# Designing an antibody Fv against a DUF3887 protein

The target is a DUF3887 domain-containing protein from Flavobacteriales, and the sequence used here may be just one domain of it.

Target sequence: MKTSIKILALMLMMITSCDMNTRLTTTELTEQVQEHILEKWEELYSEEELDEVELKSFILVHKSDNEYSGVLETIEYGEEYSYTVSVIYDGEYFSWEILY

The site spans helices, strands and loops, and mixes glutamates with aromatic side chains. The binder is an antibody Fv, made of heavy-chain and light-chain variable domains.

Starting design: VH: EVQLQQSGPELVKPGASVKISCKASGYTFTGAFMNWVKQSHGKNLEWIGLIIPSSGYTRYNQKFKGKATLTVDKSSRTAYMELLSLTSEDSAVYYCARQRPAIPGLDVWGAGTTVTVSS VL: DIQMTQTTSSLSASLGDRVTISCRASQDIRNVLHWYQQKPDGTVNLLIFYTSSRASGVPSRFSGSGSGTDYSLTISNLEQEDIATYFCQQTFTYPATFGGGTKLEIK

Structure prediction before any mutation:
Amino acid sequence: MKTSIKILALMLMMITSCDMNTRLTTTELTEQVQEHILEKWEELYSEEELDEVELKSFILVHKSDNEYSGVLETIEYGEEYSYTVSVIYDGEYFSWEILY
Amino acid sequence: EVQLQQSGPELVKPGASVKISCKASGYTFTGAFMNWVKQSHGKNLEWIGLIIPSSGYTRYNQKFKGKATLTVDKSSRTAYMELLSLTSEDSAVYYCARQRPAIPGLDVWGAGTTVTVSS
Amino acid sequence: DIQMTQTTSSLSASLGDRVTISCRASQDIRNVLHWYQQKPDGTVNLLIFYTSSRASGVPSRFSGSGSGTDYSLTISNLEQEDIATYFCQQTFTYPATFGGGTKLEIK
């Protein structure tokens, strides 16, 4: 069952498809990072543990060069949280890190 | 500020039981999970289990099934762990520790409750 | 159960040094590895979660790295307050398991 190499966090992701021919836009990168975060939650937690956890929003801003800064907002068992997320993207691979 | 206040030290006889408390403050009690950790001989850490206060759902390390029972009282924002049929192997420091649902890791720990089992 | 091994049980270093504490898992844990600091008075703090993400208020001199089965915590520019025992923990597979700890002393 282990989906091994397809998504590698820390969040370094190896991309091996034809879409490696063009650099993702900030909007496209946001969607990819958000999907990766959600997949990680599903890998780490049971359905019971995620029952009342919701990703409310995720926004990236391009800082410079390969650096992006993001804000992840969640609702976790009725509580609202906001996390800063650091994203590095070199046009081929990305990684993300939650700054807690 | 987030705090977990644990009950004081326990000196108990073999075969007895003990119930340790962990009172939460500074956050919404039902908005996070409560974990329990055993520390033996001042070094070895073992995860006992967790409880989700909103639902009462529990998950245990199989090693502690039948030994530990986790409960909560939402009105007092207190988590409890009861240890049954105590032996000298149960002498340890027991910690409660908070887990945010979306962030792994135990981000706030209580000060620990020392349980000493002696004849 | 996943066994977590910290082969160095104690380590001695000087103020200002850079030290690395190793942690090895008995199988791939997909970077779901956390580091805790236990001070001499028993106080436990989360330092690093998800291999390299720093917890709130943790100084930048603490960093984590690794993948697969091999992980490490690096402390640069050691300070007196860094005297503690450091534990790794995996939460990839239940039951969550801890390493045996590495006691750091400043000489």
């Amino acid at each position: 069952m282990k989906t091994s190499i397809k998504i590698l966090a820390l969040m370094l992701m190896m991309i091996t498809s034809c879409d490696m021919n063009t650099r993702l836009t900030t909007t496209e990168l946001t969607e990819q990072v958000q999907e990766h975060i959600l997949e990680k939650w599903e890998e780490l937690y049971s359905e019971e543990e995620l029952d009342e956890v919701e990703l409310k929003s995720f926004i990236l801003v391009h800082k410079s060069d390969n650096e992006y800064s993001g804000v992840l907002e969640t609702i976790e068992y009725g509580e609202e949280y906001s996390y800063t997320v650091s994203v590095i993207y070199d046009g081929e691979y990305f990684s993300w890190e939650i700054l807690y | 500020e987030v705090q977990l206040q644990q009950s004081g030290p326990e000196l108990v006889k073999p075969g007895a039981s003990v119930k340790i408390s962990c009172k939460a403050s500074g956050y919404t009690f039902t908005g996070a999970f409560m974990n329990w950790v055993k520390q033996s001989h001042g070094k070895n850490l073992e995860w006992i289990g967790l409880i989700i206060p909103s639902s009462g759902y529990t998950r245990y390390n199989q090693k502690f099934k039948g030994k530990a029972t986790l409960t909560v009282d939402k009105s007092s924002r207190t988590a409890y762990m009861e240890l049954l049929s105590l032996t000298s192997e149960d002498s340890a420091v027991y910690y409660c520790a908070r887990q945010r649902p979306a962030i792994p890791g135990l981000d706030v720990w209580g000060a620990g409750t020392t349980v000493t089992v002696s004849s | 159960d996943i066994q977590m091994t910290q082969t160095t049980s104690s380590l001695s270093a000087s103020l200002g040094d850079r030290v690395t504490i190793s942690c090895r898992a008995s199988q791939d844990i997909r970077n779901v590895l956390h580091w805790y600091q236990q001070k001499p008075d028993g106080t436990v703090n989360l330092l690093i979660f998800y291999t390299s993400s720093r917890a709130s208020g943790v100084p930048s001199r603490f960093s984590g790295s690794g993948s697969g089965t091999d992980y490490s915590l690096t402390i640069s520019n050691l300070e007196q307050e860094d005297i503690a025992t450091y534990f790794c923990q995996q939460t990839f597979t239940y039951p969550a398991t801890f390493g045996g700890g590495t006691k750091l002393e400043i000489k």

All structures and binding effects here are a model's informed guesses, not measurements. Residues are numbered sequentially along each chain, without an antibody numbering scheme. Each mutant is built on, and compared with, the current lead, meaning the best design so far.

## Light-chain F49I

Q: Does light-chain F49I improve recognition of the target?

A: Yes, predicted recognition improves. This framework phenylalanine lies against target I98 and Y100, whereas isoleucine touches only Y100. Light-chain A55 replaces S56 against that tyrosine, and light-chain Y50 loses contact with target K40.

A smaller hydrophobic side chain may let Y100 settle more comfortably, though the contacts alone do not explain the gain. This mutant becomes the current lead.

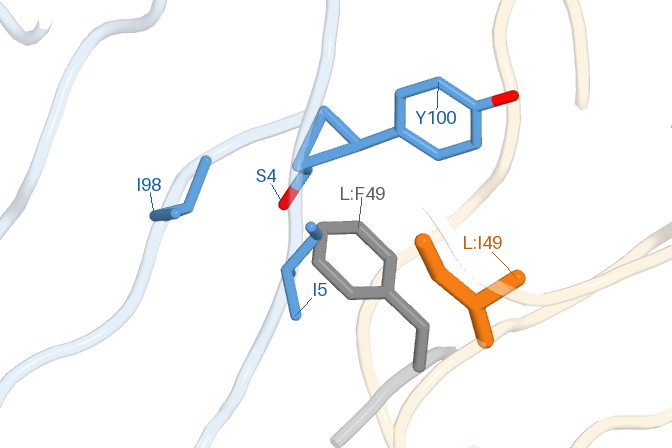
Light-chain F49I near target I98 and Y100, with the old side chain in gray, the new one in orange and target residues in blue. These views use one predicted model apiece and draw its polar contacts as dashes; the text follows the consensus of the predictions, so the two can differ.

## Heavy-chain I103W

Q: Suppose we introduce heavy-chain I103W. What happens to binding?

A: Predicted binding stays put. In CDR-H3, isoleucine rests against target Y83 and Y100. Tryptophan keeps both, reaches target L72, W96 and I98, and hydrogen-bonds to Y83.

Other contacts form nearby, but heavy-chain R100 loses its salt bridge to target E76, which may offset the extra packing. The lead keeps isoleucine.

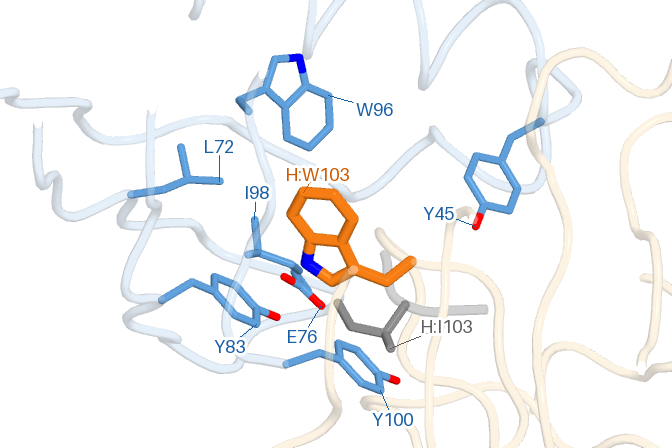
Heavy-chain I103W among target L72, Y83, W96, I98 and Y100.

## Light-chain R54T

Q: Briefly, what does light-chain R54T do to binding?

A: Essentially nothing, by prediction. Arginine and threonine at this CDR-L2 position both only graze target Y100, so the positive charge probably has little to do at the interface. The substitution is left behind.

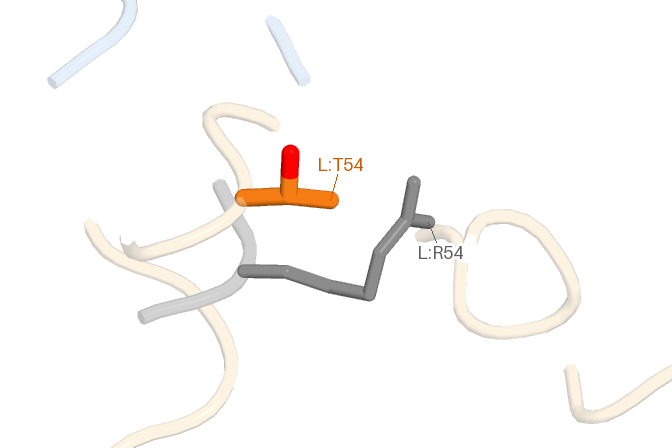
Light-chain R54T, with no target residue close enough to be drawn.

## Heavy-chain A102S and light-chain I49F

Q: Do heavy-chain A102S and light-chain I49F cost us anything in binding?

A: Yes, predicted binding falls. In CDR-H3, serine keeps alanine's packing against target W41 and E76 and adds hydrogen bonds to target E76 and Y83. Neighbouring heavy-chain P101 gains contacts, but heavy-chain R100 loses its salt bridge to E76. The restored light-chain phenylalanine again touches target I98 and Y100.

Serine may compete with the arginine for E76, but undoing the favorable F49I could account for the decline by itself. Neither substitution is kept.

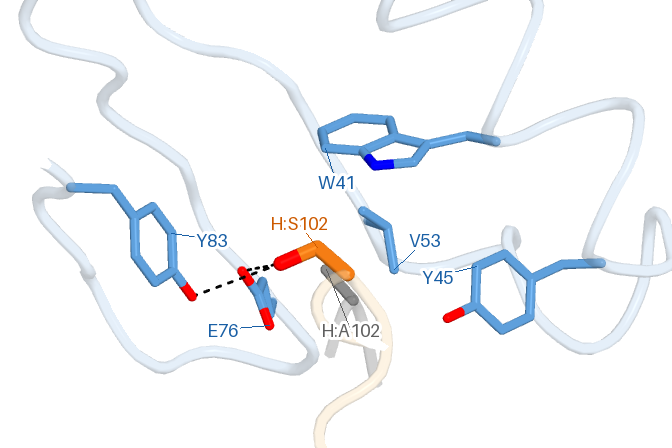
Heavy-chain A102S near target W41, E76 and Y83.

## Heavy-chain F33Y

Q: What is the impact of heavy-chain F33Y on binding strength?

A: Predicted strength drops sharply. The CDR-H1 phenylalanine sits against target E49 and Y77, and with tyrosine the model cannot place the Fv reliably.

Tyrosine adds only a hydroxyl, which may crowd a snug spot or be buried without a suitable partner. With no trustworthy structure, that remains an inference. Phenylalanine stays.

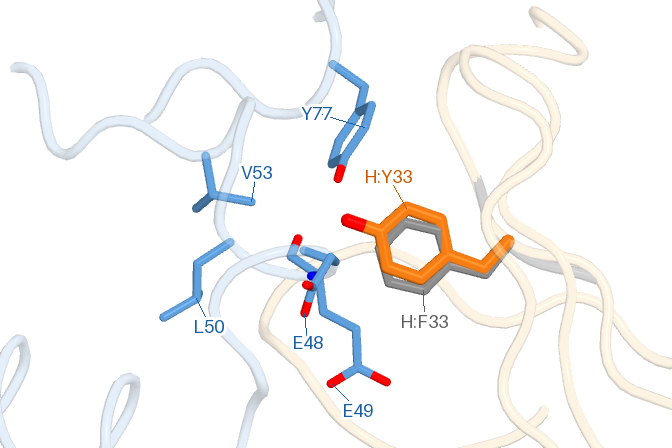
Heavy-chain F33Y, laid onto the earlier design's pose, near target E48, E49 and Y77.

## Heavy-chain G31N and light-chain Y94F

Q: What happens to binding if we go with heavy-chain G31N and light-chain Y94F?

A: It is predicted to be roughly unchanged. The CDR-H1 glycine hardly reaches the target, while asparagine leans on target Y77 and hydrogen-bonds to target E79. Heavy-chain T28, however, loses its own bond to E79.

In CDR-L3, tyrosine touches and hydrogen-bonds to target E49, whereas phenylalanine, lacking the hydroxyl, makes no lasting contact. The effects may cancel, or both may be small. The lead is unchanged.

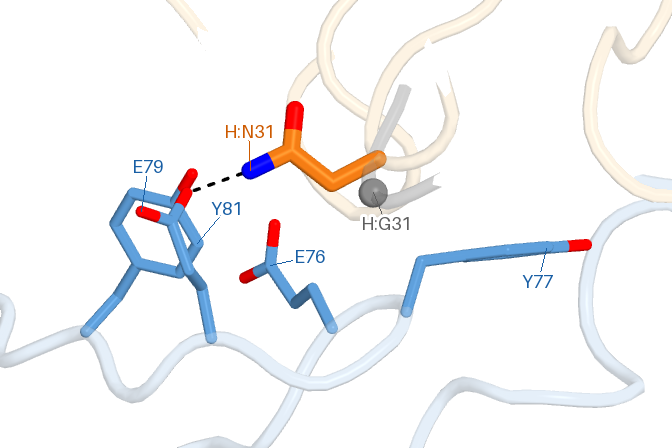
Heavy-chain G31N beside target Y77 and E79.

## Heavy-chain I52D

Q: Does heavy-chain I52D improve recognition of the target?

A: No, predicted recognition is far worse. This CDR-H2 isoleucine nestles against target E49 and Y77, and the aspartate mutant has no dependable binding mode.

Aspartate removes hydrophobic surface and puts a negative charge near target E48 and E49, so poorer packing and repulsion are both plausible causes. Isoleucine stays.

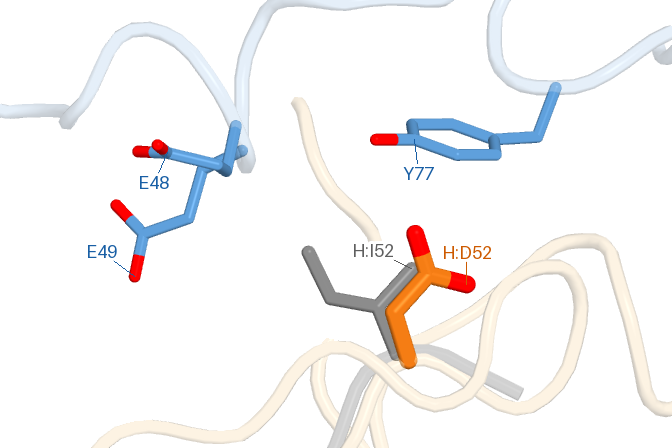
Heavy-chain I52D, laid onto the earlier design's pose, near target E48, E49 and Y77.

## Heavy-chain L50K and light-chain Y50D

Q: Suppose we introduce heavy-chain L50K and light-chain Y50D. What happens to binding?

A: Predicted binding increases greatly. In CDR-H2, leucine only brushes target E49, but lysine forms a salt bridge with it. In CDR-L2, aspartate trades tyrosine's packing on target L44 for a salt bridge with target K40. Heavy-chain I52 also reaches target E48, and light-chain S53 replaces A55 against target Y100.

Each new charge meets its opposite, which probably explains the gain, although their shares cannot be separated. Both substitutions enter the current lead.

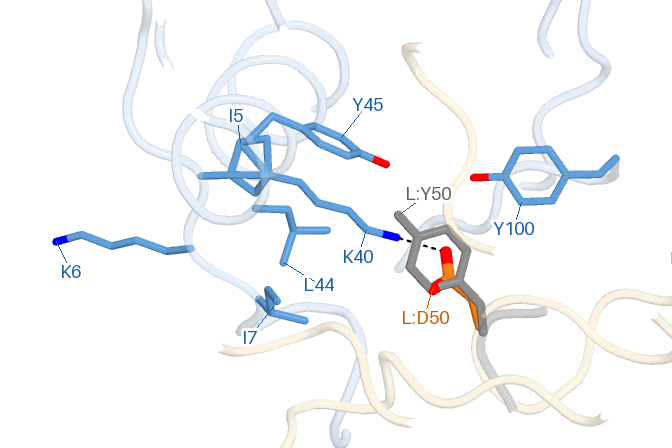
Light-chain Y50D near target K40, L44 and Y100.

## Heavy-chain I52N and Y57R

Q: In short, how do heavy-chain I52N and Y57R affect binding?

A: They are predicted to impair it severely. In the lead's CDR-H2, the isoleucine contacts target E48, E49 and Y77, and the tyrosine rests on E48. The mutant yields no reliable complex.

Asparagine is uncharged, so this result and I52D together suggest a need for hydrophobic packing at heavy-chain position 52. The arginine could also contribute. Neither is carried forward.

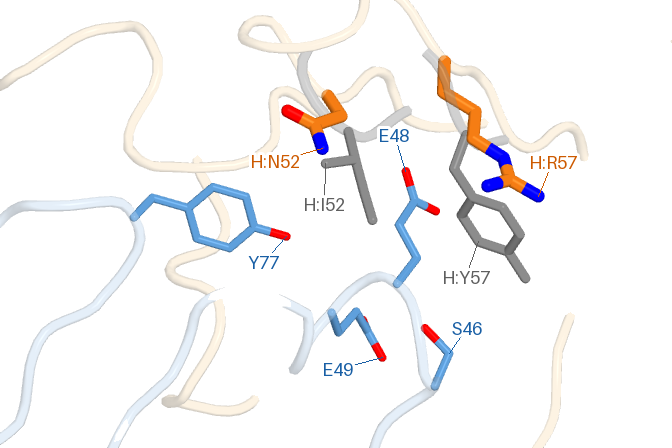
Heavy-chain I52N and Y57R near target E48, E49 and Y77.

## Light-chain S52A

Q: Does light-chain S52A cost us anything in binding?

A: No, predicted binding holds. The CDR-L2 serine hydrogen-bonds to target E97, which alanine scarcely touches. That bond seems to be worth little, perhaps because water can satisfy the glutamate equally well. The lead retains serine.

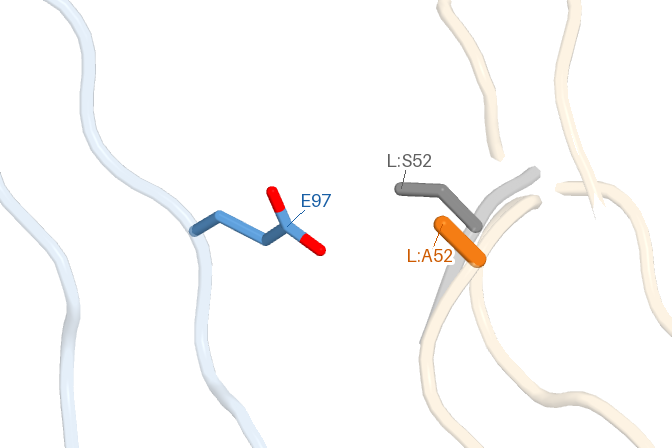
Light-chain S52A beside target E97.

## Light-chain S53T

Q: How does light-chain S53T affect binding strength?

A: Predicted strength is about the same. This CDR-L2 serine touches target Y100 and hydrogen-bonds to target E97 and the backbone of target I98. Threonine gives up the backbone bond but adds packing on E97, while heavy-chain I52 loses touch with target E48.

Either small hydroxyl-bearing side chain appears acceptable, and serine remains.

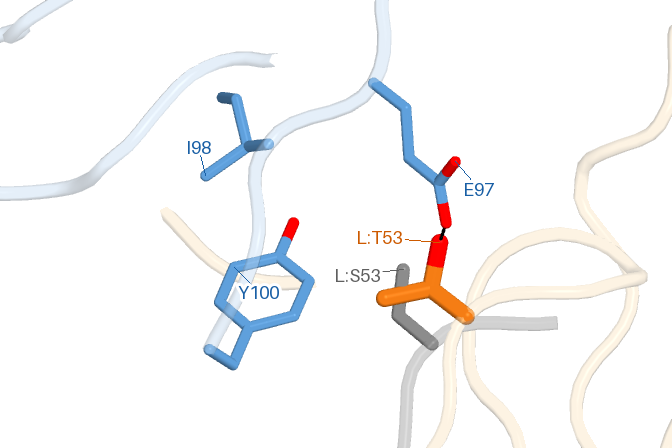
Light-chain S53T near target E97, I98 and Y100.

## Heavy-chain I103V

Q: What happens to binding if we go with heavy-chain I103V?

A: It is predicted to improve. Valine keeps isoleucine's contacts with target Y83 and Y100. Heavy-chain P104 now meets Y100 too, light-chain S53 switches its hydrogen bond from target E97 to the Y100 backbone, and heavy-chain K50 adds packing against target E49.

The shorter side chain may let neighbouring residues settle closer. That fits the earlier tryptophan mutant, whose wider reach brought no net gain. Valine joins the current lead.

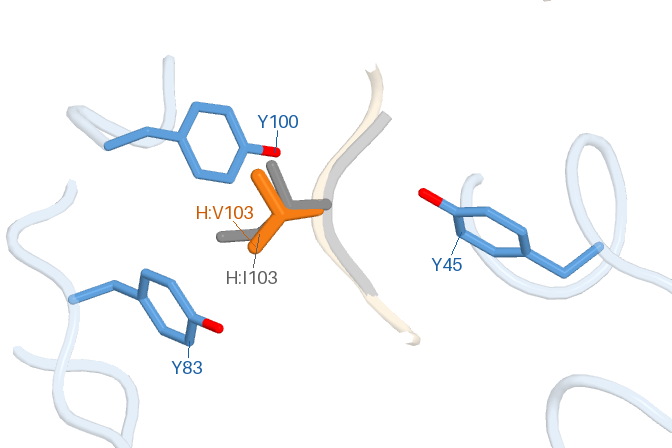
Heavy-chain I103V near target Y45, Y83 and Y100.

## Heavy-chain R100E and light-chain D50Y

Q: Do heavy-chain R100E and light-chain D50Y improve recognition of the target?

A: No, predicted recognition worsens drastically. The CDR-H3 arginine forms a salt bridge with target E76, lies against target Y81 and hydrogen-bonds to target Y83. The light-chain aspartate pairs with target K40 and touches target Y100. With both replaced, the model finds no convincing placement.

Earlier designs docked with light-chain Y50, so a glutamate facing E76 is the likelier cause, though it is not tested alone. Both substitutions are dropped.

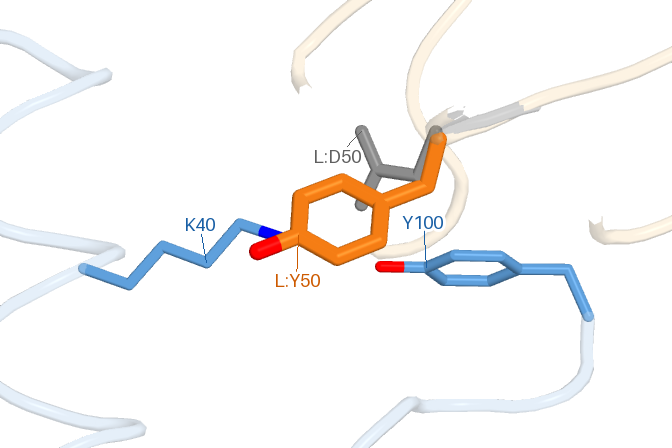
Light-chain D50Y, laid onto the earlier design's pose, near target K40 and Y100.

## Heavy-chain G31V

Q: Suppose we introduce heavy-chain G31V. What happens to binding?

A: Predicted binding hardly moves. Glycine only skims target E76 and Y77. Valine reaches target E79, but heavy-chain T28 loses its hydrogen bond there, as in the G31N mutant. A side chain here seems to exchange one contact for another, and the lead keeps glycine.

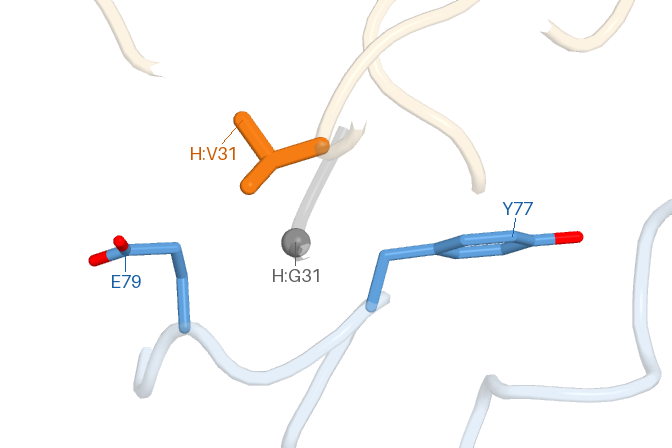
Heavy-chain G31V beside target Y77 and E79.

## Heavy-chain Y57K and light-chain T91S

Q: Briefly, what do heavy-chain Y57K and light-chain T91S do to binding?

A: No appreciable effect is predicted. Lysine rests on target E48 as tyrosine does, without forming a salt bridge. In CDR-L3, threonine and serine are both at the very edge of contact with target L44.

A positive charge thus seems tolerated at heavy-chain position 57, which casts further suspicion on I52N in the earlier pair. Neither substitution is adopted.

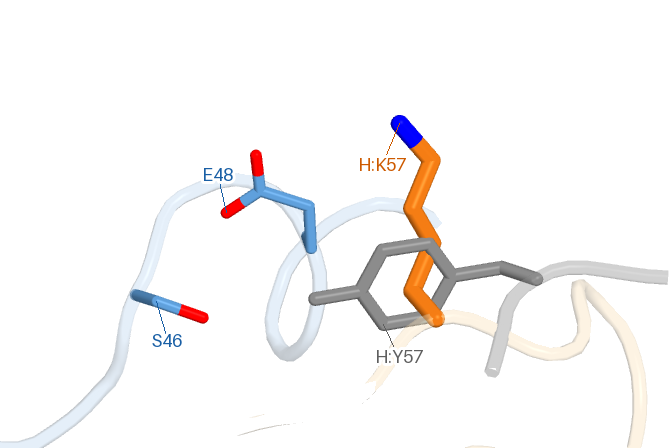
Heavy-chain Y57K near target S46 and E48.

## The final design

The best design overall carries heavy-chain L50K and I103V with light-chain F49I and Y50D. Its predicted binding is far better than that of the start, and its interface is modelled with confidence.

Final design: VH: EVQLQQSGPELVKPGASVKISCKASGYTFTGAFMNWVKQSHGKNLEWIGKIIPSSGYTRYNQKFKGKATLTVDKSSRTAYMELLSLTSEDSAVYYCARQRPAVPGLDVWGAGTTVTVSS VL: DIQMTQTTSSLSASLGDRVTISCRASQDIRNVLHWYQQKPDGTVNLLIIDTSSRASGVPSRFSGSGSGTDYSLTISNLEQEDIATYFCQQTFTYPATFGGGTKLEIK

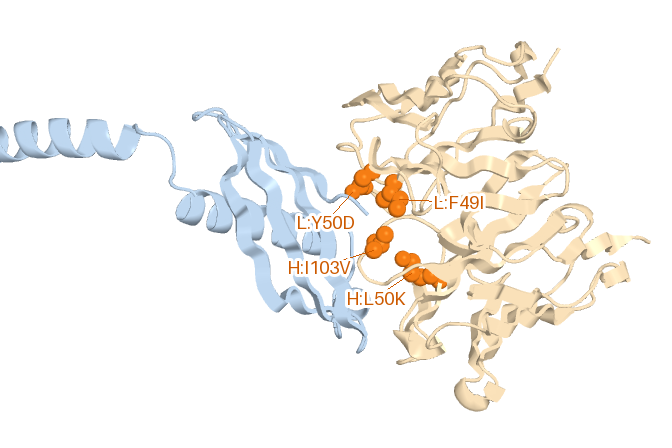
The whole final complex, with the target in pale blue, the binder in pale orange and side chains that differ from the start as orange spheres.

## What this target wants

The predictions favor charges that meet a specific partner: heavy-chain K50 with target E49 and light-chain D50 with target K40, which are supported as a pair, and heavy-chain R100 with target E76.

They also favor well-fitted hydrophobic side chains. Heavy-chain F33 and I52 suit the surface formed by target E49 and Y77. Around target Y100, modest size does best, with valine at heavy-chain 103 and isoleucine at light-chain 49. Heavy-chain 31 and 57 and light-chain 52, 53, 54 and 91 appear tolerant of the substitutions tried.

The predictions argue against a hydroxyl on heavy-chain F33, polar replacements for heavy-chain I52, and probably an acidic residue at heavy-chain 100. Extra bulk or hydrogen bonds offer no predicted gain where they come at the expense of existing contacts.